# Designing a nanobody against a Chloroflexota acyltransferase

The target is an acyltransferase from Chloroflexota, possibly a single domain of it.

Target sequence: MLSVVGDGTFLPFRASLFMTTVMDNSMVAQNTCLQMCVVGRNTFIGAGTTFTDYNLIPTPIRARDGEGQLRPSNRPVMGGCVGHNCRLGSGLIVFPARMIESDVVLVASREQRIIQRDVSYEESDHHWMKAGSLHRRLYPRRGETEVESW

Starting nanobody (both chains are numbered sequentially): QVQLVESGGGSVQAGGSLRLSCAASGNTSSISLVGWFRQAPGKEREGVAALRIEGGRTYYADSVKGRFTVSLDNAKNTVYLQMNSLKPEDTALYYCAALDPSARYSSGPRGRFNYWGQGTQVTVSA

Here is the predicted structure of the unmutated complex.
Amino acid sequence: MLSVVGDGTFLPFRASLFMTTVMDNSMVAQNTCLQMCVVGRNTFIGAGTTFTDYNLIPTPIRARDGEGQLRPSNRPVMGGCVGHNCRLGSGLIVFPARMIESDVVLVASREQRIIQRDVSYEESDHHWMKAGSLHRRLYPRRGETEVESW
Amino acid sequence: QVQLVESGGGSVQAGGSLRLSCAASGNTSSISLVGWFRQAPGKEREGVAALRIEGGRTYYADSVKGRFTVSLDNAKNTVYLQMNSLKPEDTALYYCAALDPSARYSSGPRGRFNYWGQGTQVTVSA
Repeated sequence: MLSVVGDGTFLPFRASLFMTTVMDNSMVAQNTCLQMCVVGRNTFIGAGTTFTDYNLIPTPIRARDGEGQLRPSNRPVMGGCVGHNCRLGSGLIVFPARMIESDVVLVASREQRIIQRDVSYEESDHHWMKAGSLHRRLYPRRGETEVESW
Repeated sequence: QVQLVESGGGSVQAGGSLRLSCAASGNTSSISLVGWFRQAPGKEREGVAALRIEGGRTYYADSVKGRFTVSLDNAKNTVYLQMNSLKPEDTALYYCAALDPSARYSSGPRGRFNYWGQGTQVTVSA
């Protein structure tokens, strides 16, 4: 409801959107609820992954600006932002107003279910996966000409 | 600024164990990931193990999984690499590295990590 969905994006059974934009050729898997989110192109969000939008203790929701500084949003509710070409596993819990950079892969595990901070490309799990080199970087930051070796 | 100092390298016979240490000093508050890398003569540098500071998730290269363990001592600001069942192919110069994601375009010449130690040699004889 109150949402925009791009061409070729697949919303299977029990995917639920409210005030959310999902760009082209993405997939939001089953039992996933997105509120006040932006999801980039060619992005997969695994089943049951949650983008929370509210602090249970009503402290200000803080978000990082372009220079990495946390700033209060002055909003009681704020969803997440997922870049392009991301692969998010099932059952993750992402804190309010967190940003996941383009080309990031996040695999859920007992040690990584709750995503409490913004996630940069350098922190992506695919760098440590067996076939991770098949996940190519398509959206480098402005000013980057090539991905340096690991 | 962050400084990293490795220690604990040396020579050992195959099947032996070594424990590498990486002591961090300076302002570590924004470090999100600490890793161990190695480079053998004539080969490219490769990742060995890493630890995500928040949550403690660990990562291992397939070649060392089950033999190496990375851990963190917050009180000493030190990351360890326990290397068991060492093989001659583990012979390399081992580096500790730390990632500050806020400084990503200012990364040093060794790729995406911002801070690097000087390296400590590990030699495993047959």

All structures and binding effects described here are inferred by computation, and none has been measured.

## Contacts with the target's helices and tail

Step 1 mutates the starting nanobody from A to V at position 50, Y to V at position 105 and F to K at position 113. A50, in the CDR2 loop, rests against the target's W128. In CDR3, Y105 has no lasting contact, while F113 lies against the target's terminal residue, W150. The variant comes out behind in the prediction and cannot be placed reliably on the target. Lysine may be a poor substitute for an aromatic ring beside tryptophan, but any of the three mutations could be responsible.

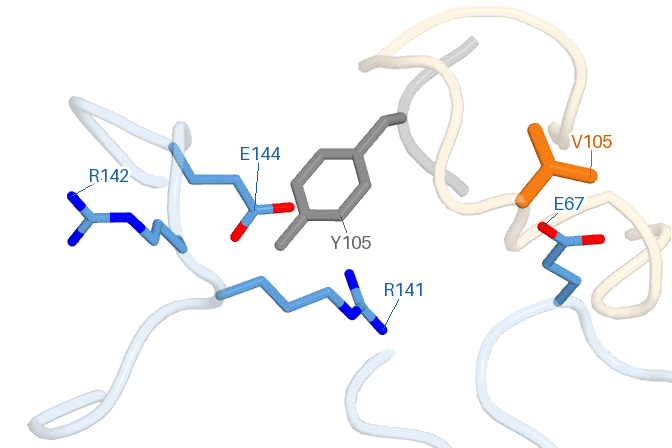
Y to V at position 105, with the variant laid onto the earlier pose, shows the old side chain in gray, the new one in orange and target residues E67, R141, R142 and E144 in blue. Only one of the repeated predictions is pictured each time, with dashes for its possible hydrogen bonds; a bond that most other predictions lack is treated as absent in the text.

Step 2 tries R to F at position 52, P to D at position 101 and F to L at position 113. R52, in CDR2, forms salt bridges with the target's E123 and D125 and hydrogen bonds with its Q112 and E123 backbone. In CDR3, P101 grazes the target's S120 and E123, and F113 meets its W150. Predicted binding is greatly reduced, and the pose is uncertain. Phenylalanine can make none of arginine's polar bonds, and aspartate brings negative charge toward an acidic patch, so there are at least two plausible causes.

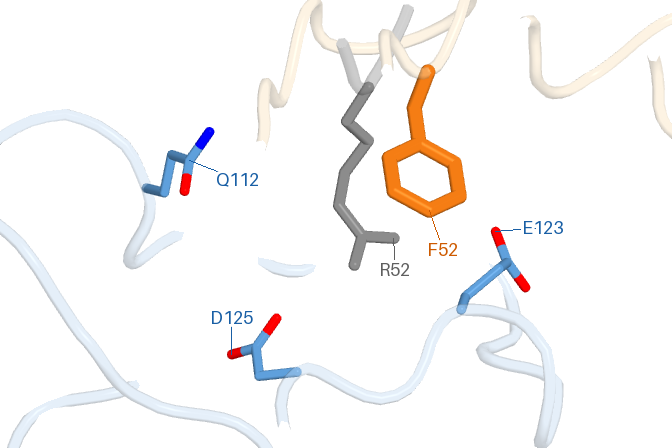
R to F at position 52 is shown with target residues Q112, E123 and D125.

Step 3 introduces R to K at position 57, P to R at position 109 and R to M at position 112. R57, in CDR2, lies along the target's E111 and Q112, pairs with its D125 and hydrogen-bonds to its V107 backbone. In CDR3, P109 has no stable partner, and R112 touches the target's E122 and W150. The predicted effect is positive, and this becomes the running best.

K57 keeps the old contacts except the backbone bond, and R109 has no steady partner in this model. M112 retains both earlier contacts, reaches the target's H127 and forms a backbone-to-backbone hydrogen bond with its S149. The binder's Y105 also meets the target's E67. Flexible, nonpolar methionine may fit well among the target's rings, though its contribution is not isolated.

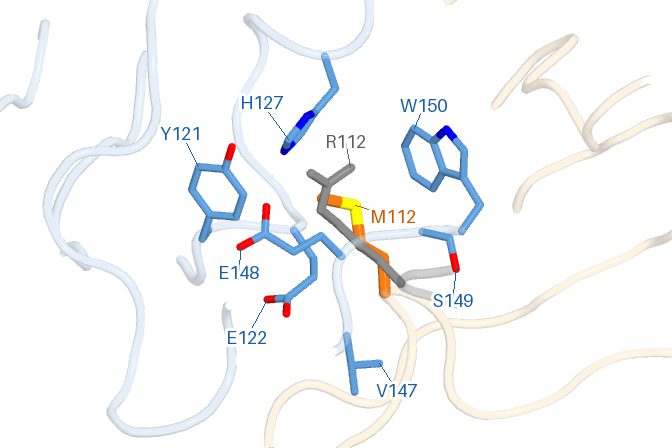
R to M at position 112 is shown with target residues Y121, E122, H127 and V147 through W150.

Step 4 changes R to K at position 110 and G to S at position 111, both in CDR3. R110 has no consistent contact, and G111 only brushes the target's S149. Predicted affinity is higher, so both mutations join the running best. K110 lightly touches the target's E148, while S111 hydrogen-bonds to the backbone of its W150. That bond could help hold the tail in place, but the two mutations share the credit.

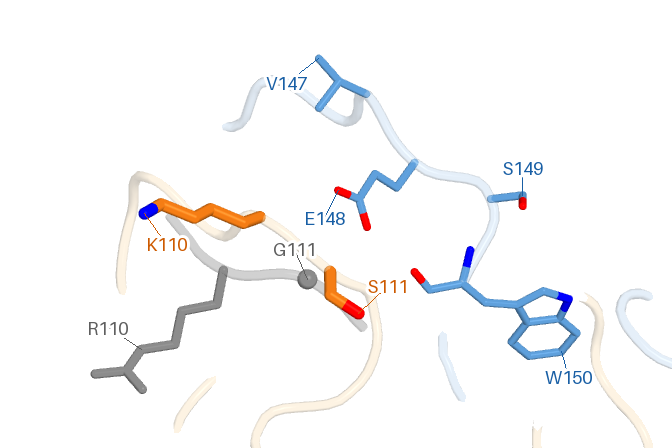
R to K at position 110 and G to S at position 111 are shown with target residues V147 through W150.

## Position 54 and the surrounding loops

Step 5 combines L to P at position 33, A to V at position 50 and E to D at position 54. L33, in CDR1, skims the target's E122, and A50 sits against its W128. E54, in CDR2, contacts the target's Q116 and R117, forming a salt bridge with the latter. The combination is predicted to weaken binding sharply, and no dependable pose emerges. Proline could distort CDR1, valine could crowd the tryptophan, and the shorter aspartate might not reach the arginine.

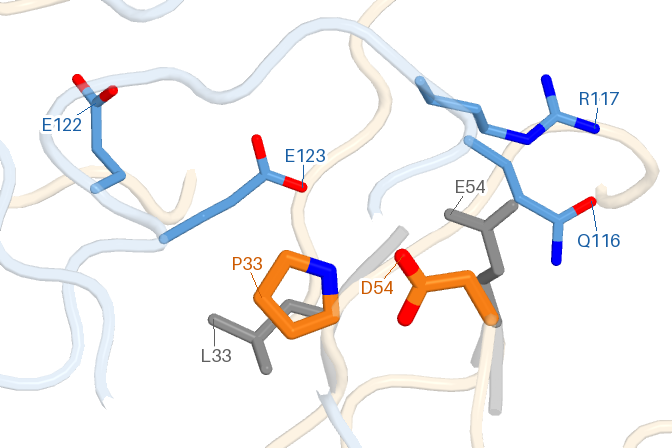
E to D at position 54 and L to P at position 33, with the variant laid onto the earlier pose, are shown with target residues Q116, R117, E122 and E123.

Step 6 makes E to Y at position 54, K to R at position 57 and M to K at position 112. E54 pairs with the target's R117 and K57 with its D125, while M112 nestles among its E122, H127 and W150. This variant comes out far behind in the prediction, without a trustworthy placement. The starting design accommodates arginine at both 57 and 112, so suspicion falls more naturally on the lost charge at 54, although it remains unproven.

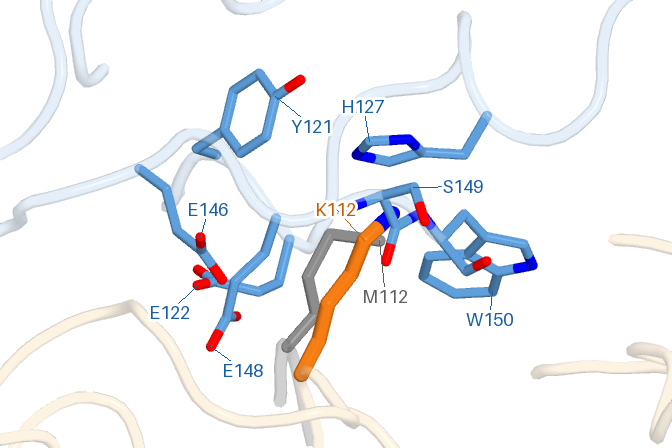
M to K at position 112 is shown with target residues including E122, H127 and W150.

Step 7 is a single mutation, E to L at position 54, replacing the glutamate that touches the target's Q116 and pairs with its R117. Predicted affinity is much lower. Leucine still lies against both residues, and the binder's L33 gains contact with the target's W150, but the salt bridge is gone. Nonpolar contact apparently cannot replace glutamate's chemistry here. A need for both charge and reach would also fit the aspartate and tyrosine variants.

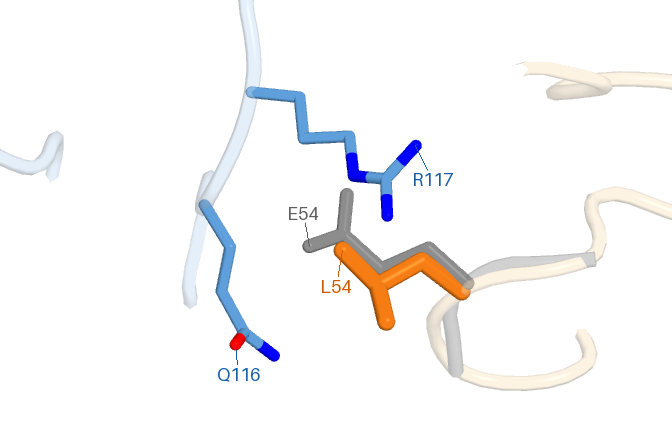
E to L at position 54 is shown with target residues Q116 and R117.

## CDR3 and CDR2 beside the acidic patch

Step 8 changes S to K at position 102, a CDR3 site with no regular target contact. The predicted effect is strongly negative. Lysine finds no partner either. Elsewhere, the binder's M112 loses the target's H127, and its A50 gains the target's W150. The contacts do not explain so large a drop, though a shift in loop shape is possible.

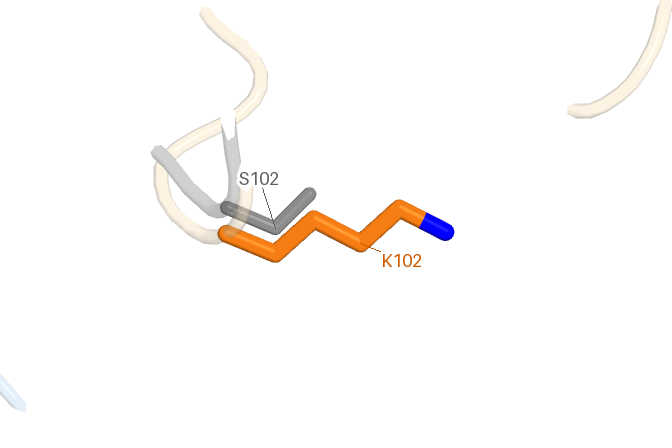
S to K at position 102 is shown with no target residue near enough to draw.

Step 9 alters CDR3 with L to S at position 99, R to K at position 109 and M to H at position 112. L99 leans on the target's E122 and E123. In the running best, R109 now forms a salt bridge with the target's E122, despite lying near its positively charged R141, and M112 touches its E122, H127 and W150. Predicted binding is heavily reduced, and the model settles on no clear arrangement. All three replaced residues contact the target's E122, so the mutations may jointly loosen the hold on it.

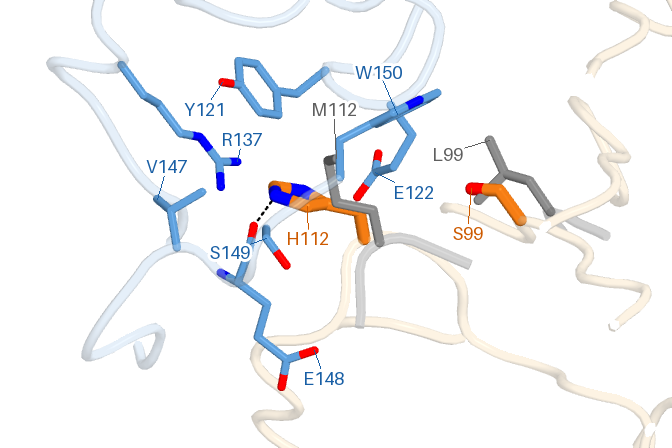
M to H at position 112 and L to S at position 99 are shown with target residues including Y121, E122 and W150.

Step 10 tests K to M at position 57 and Y to L at position 59. Both CDR2 residues engage the target's D125, K57 by a salt bridge and Y59 by a hydrogen bond, and Y59 also lies against the target's W128. The pair is predicted to weaken binding greatly, leaving the pose in doubt. Neither replacement offers a charge or hydroxyl, so the aspartate probably loses two partners at once.

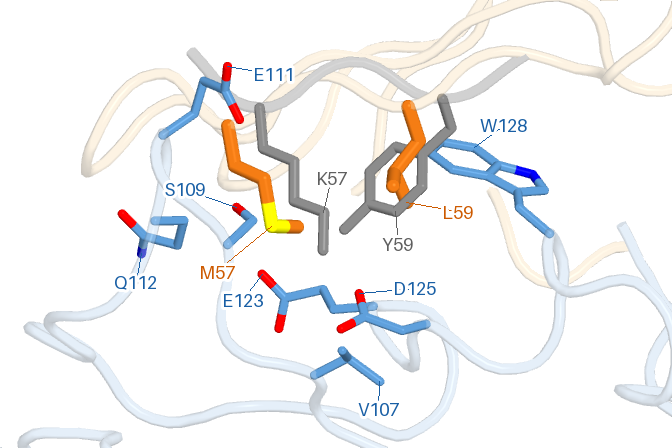
K to M at position 57 and Y to L at position 59 are shown with target residues including Q112, D125 and W128.

Step 11 brings K to S at position 57, R to N at position 104 and R to N at position 109. K57 and R109 pair with the target's D125 and E122, respectively, while R104 in CDR3 touches the target's S120 and its like-charged R141. Predicted affinity is far lower, with no convincing pose. Any relief from repulsion near that arginine is probably outweighed by losing two salt bridges.

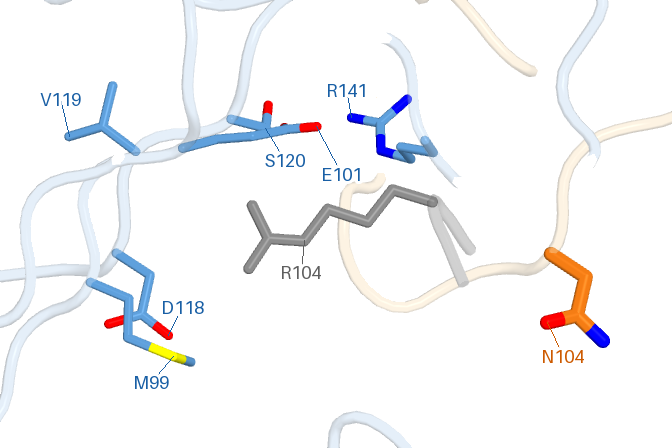
R to N at position 104, with the variant laid onto the earlier pose, is shown with target residues including S120 and R141.

## Around the target's E123 and the CDR2 edge

Step 12 swaps S to A at position 32, where the CDR1 serine hydrogen-bonds to the target's E123. Predicted binding is reduced. Alanine still touches the glutamate but has no hydroxyl to bond with it, which is the likeliest reason. The binder's E54 gains hydrogen bonds to the target's Q116 and R117 backbone, while its R104 and Y105 lose contact with the target's R141 and G68, respectively.

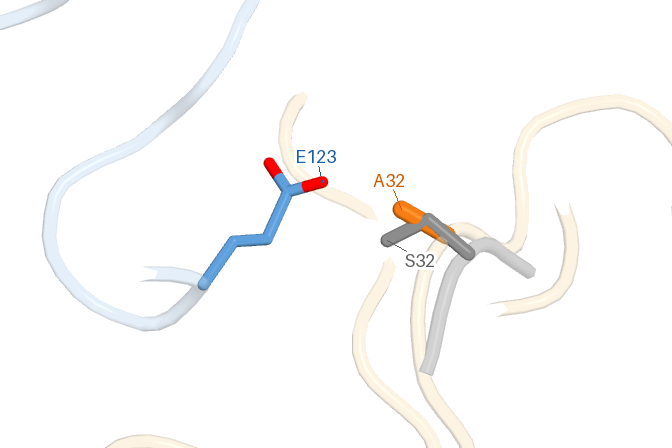
S to A at position 32 is shown with target residue E123.

Step 13 makes L to M at position 33, where leucine only just reaches the target's E122. The variant comes out ahead in the prediction and becomes the running best. M33 settles against the target's E123, and the binder's framework residue W116 gains contact with the target's W150. Longer, unbranched methionine seems to fit the helix surface more closely than leucine does.

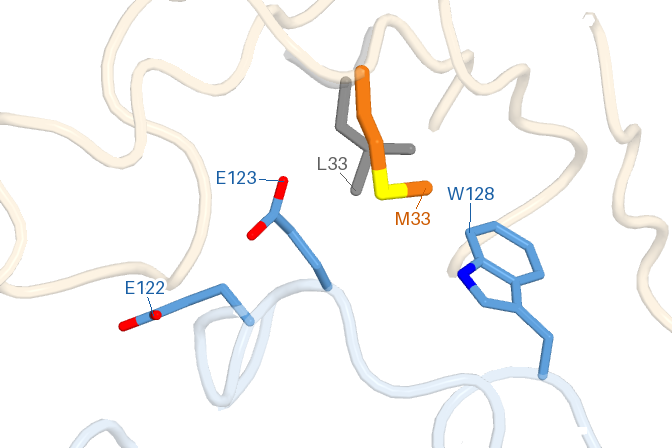
L to M at position 33 is shown with target residues E122, E123 and W128.

Step 14 pairs L to R at position 99 with P to Q at position 101. L99 covers the target's E122 and E123, and P101 now also rests on that E123. The predicted effect is large and negative, and the placement is unreliable. Arginine might seem suited to two glutamates, but leucine's shape may matter more, or the loop may need proline's rigidity.

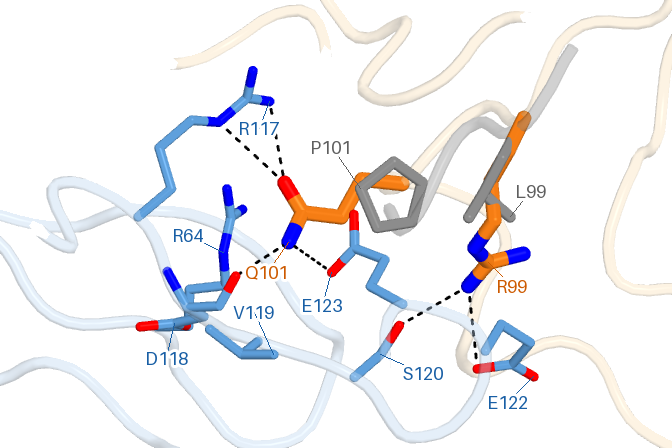
L to R at position 99 and P to Q at position 101 are shown with target residues including S120, E122 and E123.

Step 15 applies A to R at position 50, L to Q at position 99 and R to L at position 104. A50 adjoins the target's W128, L99 contacts its E122 and E123, and R104 has just a glancing contact with its R141. Predicted binding is severely reduced, with no well-defined pose. Arginine may be too bulky for alanine's space, and glutamine may miss leucine's nonpolar fit, but these effects cannot be separated.

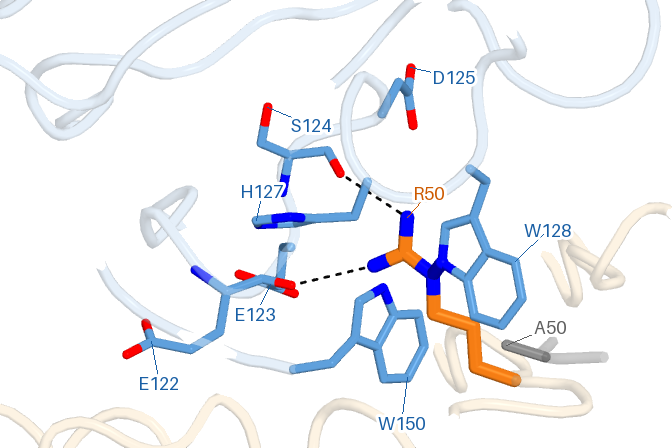
A to R at position 50 is shown with target residues including D125, W128 and W150.

Step 16 changes S to G at position 29 in CDR1 and G to S at position 55 in CDR2. The old residues lightly brush the target's R117 and E111, respectively. Predicted affinity is lower. G29 has no persistent contact, S55 remains marginal, and the binder's P101 loses the target's E123. Adding or removing glycine can alter loop flexibility, but the contacts give no clear explanation.

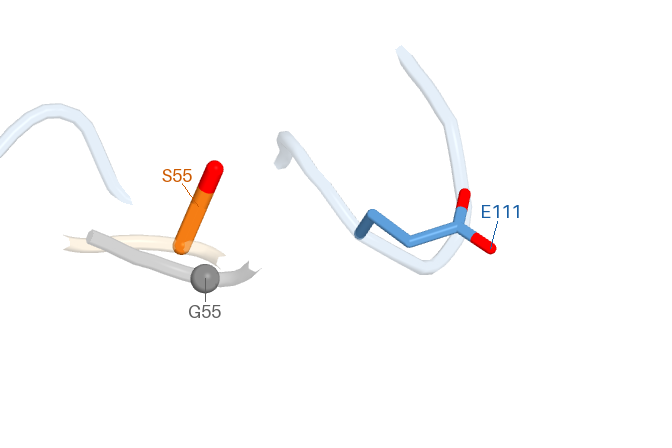
G to S at position 55 is shown with target residue E111.

## The interface as a whole

The overall best is the design from step 13, carrying M33, K57, R109, K110, S111 and M112. It comes out far ahead of the start in the prediction, and its interface is modelled with confidence.

Final nanobody: QVQLVESGGGSVQAGGSLRLSCAASGNTSSISMVGWFRQAPGKEREGVAALRIEGGKTYYADSVKGRFTVSLDNAKNTVYLQMNSLKPEDTALYYCAALDPSARYSSGRKSMFNYWGQGTQVTVSA

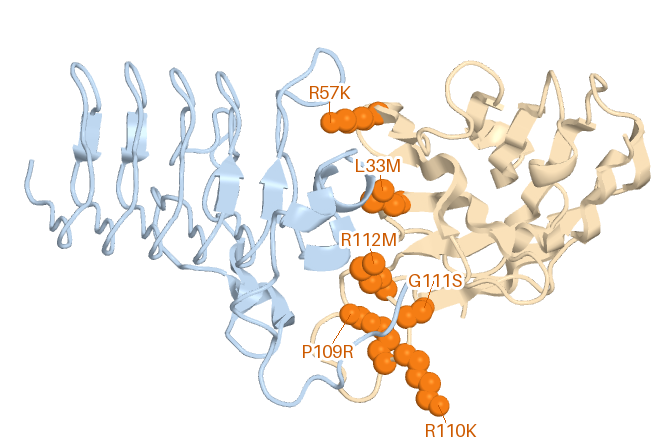
The final complex shows the target in pale blue, the binder in pale orange and the side chains that differ from the start as orange spheres.

The predictions favor positive charges and hydrogen-bond donors facing the target's acidic residues. The binder's R52, K57 and Y59 converge on the target's D125, its S32 bonds to the target's E123, and its R109 pairs with the target's E122 and E144. Beside the target's Q116 and R117, they favor glutamate at binder position 54.

They also favor close nonpolar fit. The binder's M33, L99 and P101 rest against the target's E123, its small A50 adjoins the target's W128, and its F37, M112, F113 and W116 surround the target's W150.

Single mutations give the clearest guidance: the predictions favor serine at 32, methionine at 33, glutamate at 54 and serine over lysine at 102. More tentatively, since the evidence comes from combined mutations, they favor avoiding larger residues at 50, polar residues at 99, loss of the aromatic ring at 113, and removal of the binder's partners for the target's D125.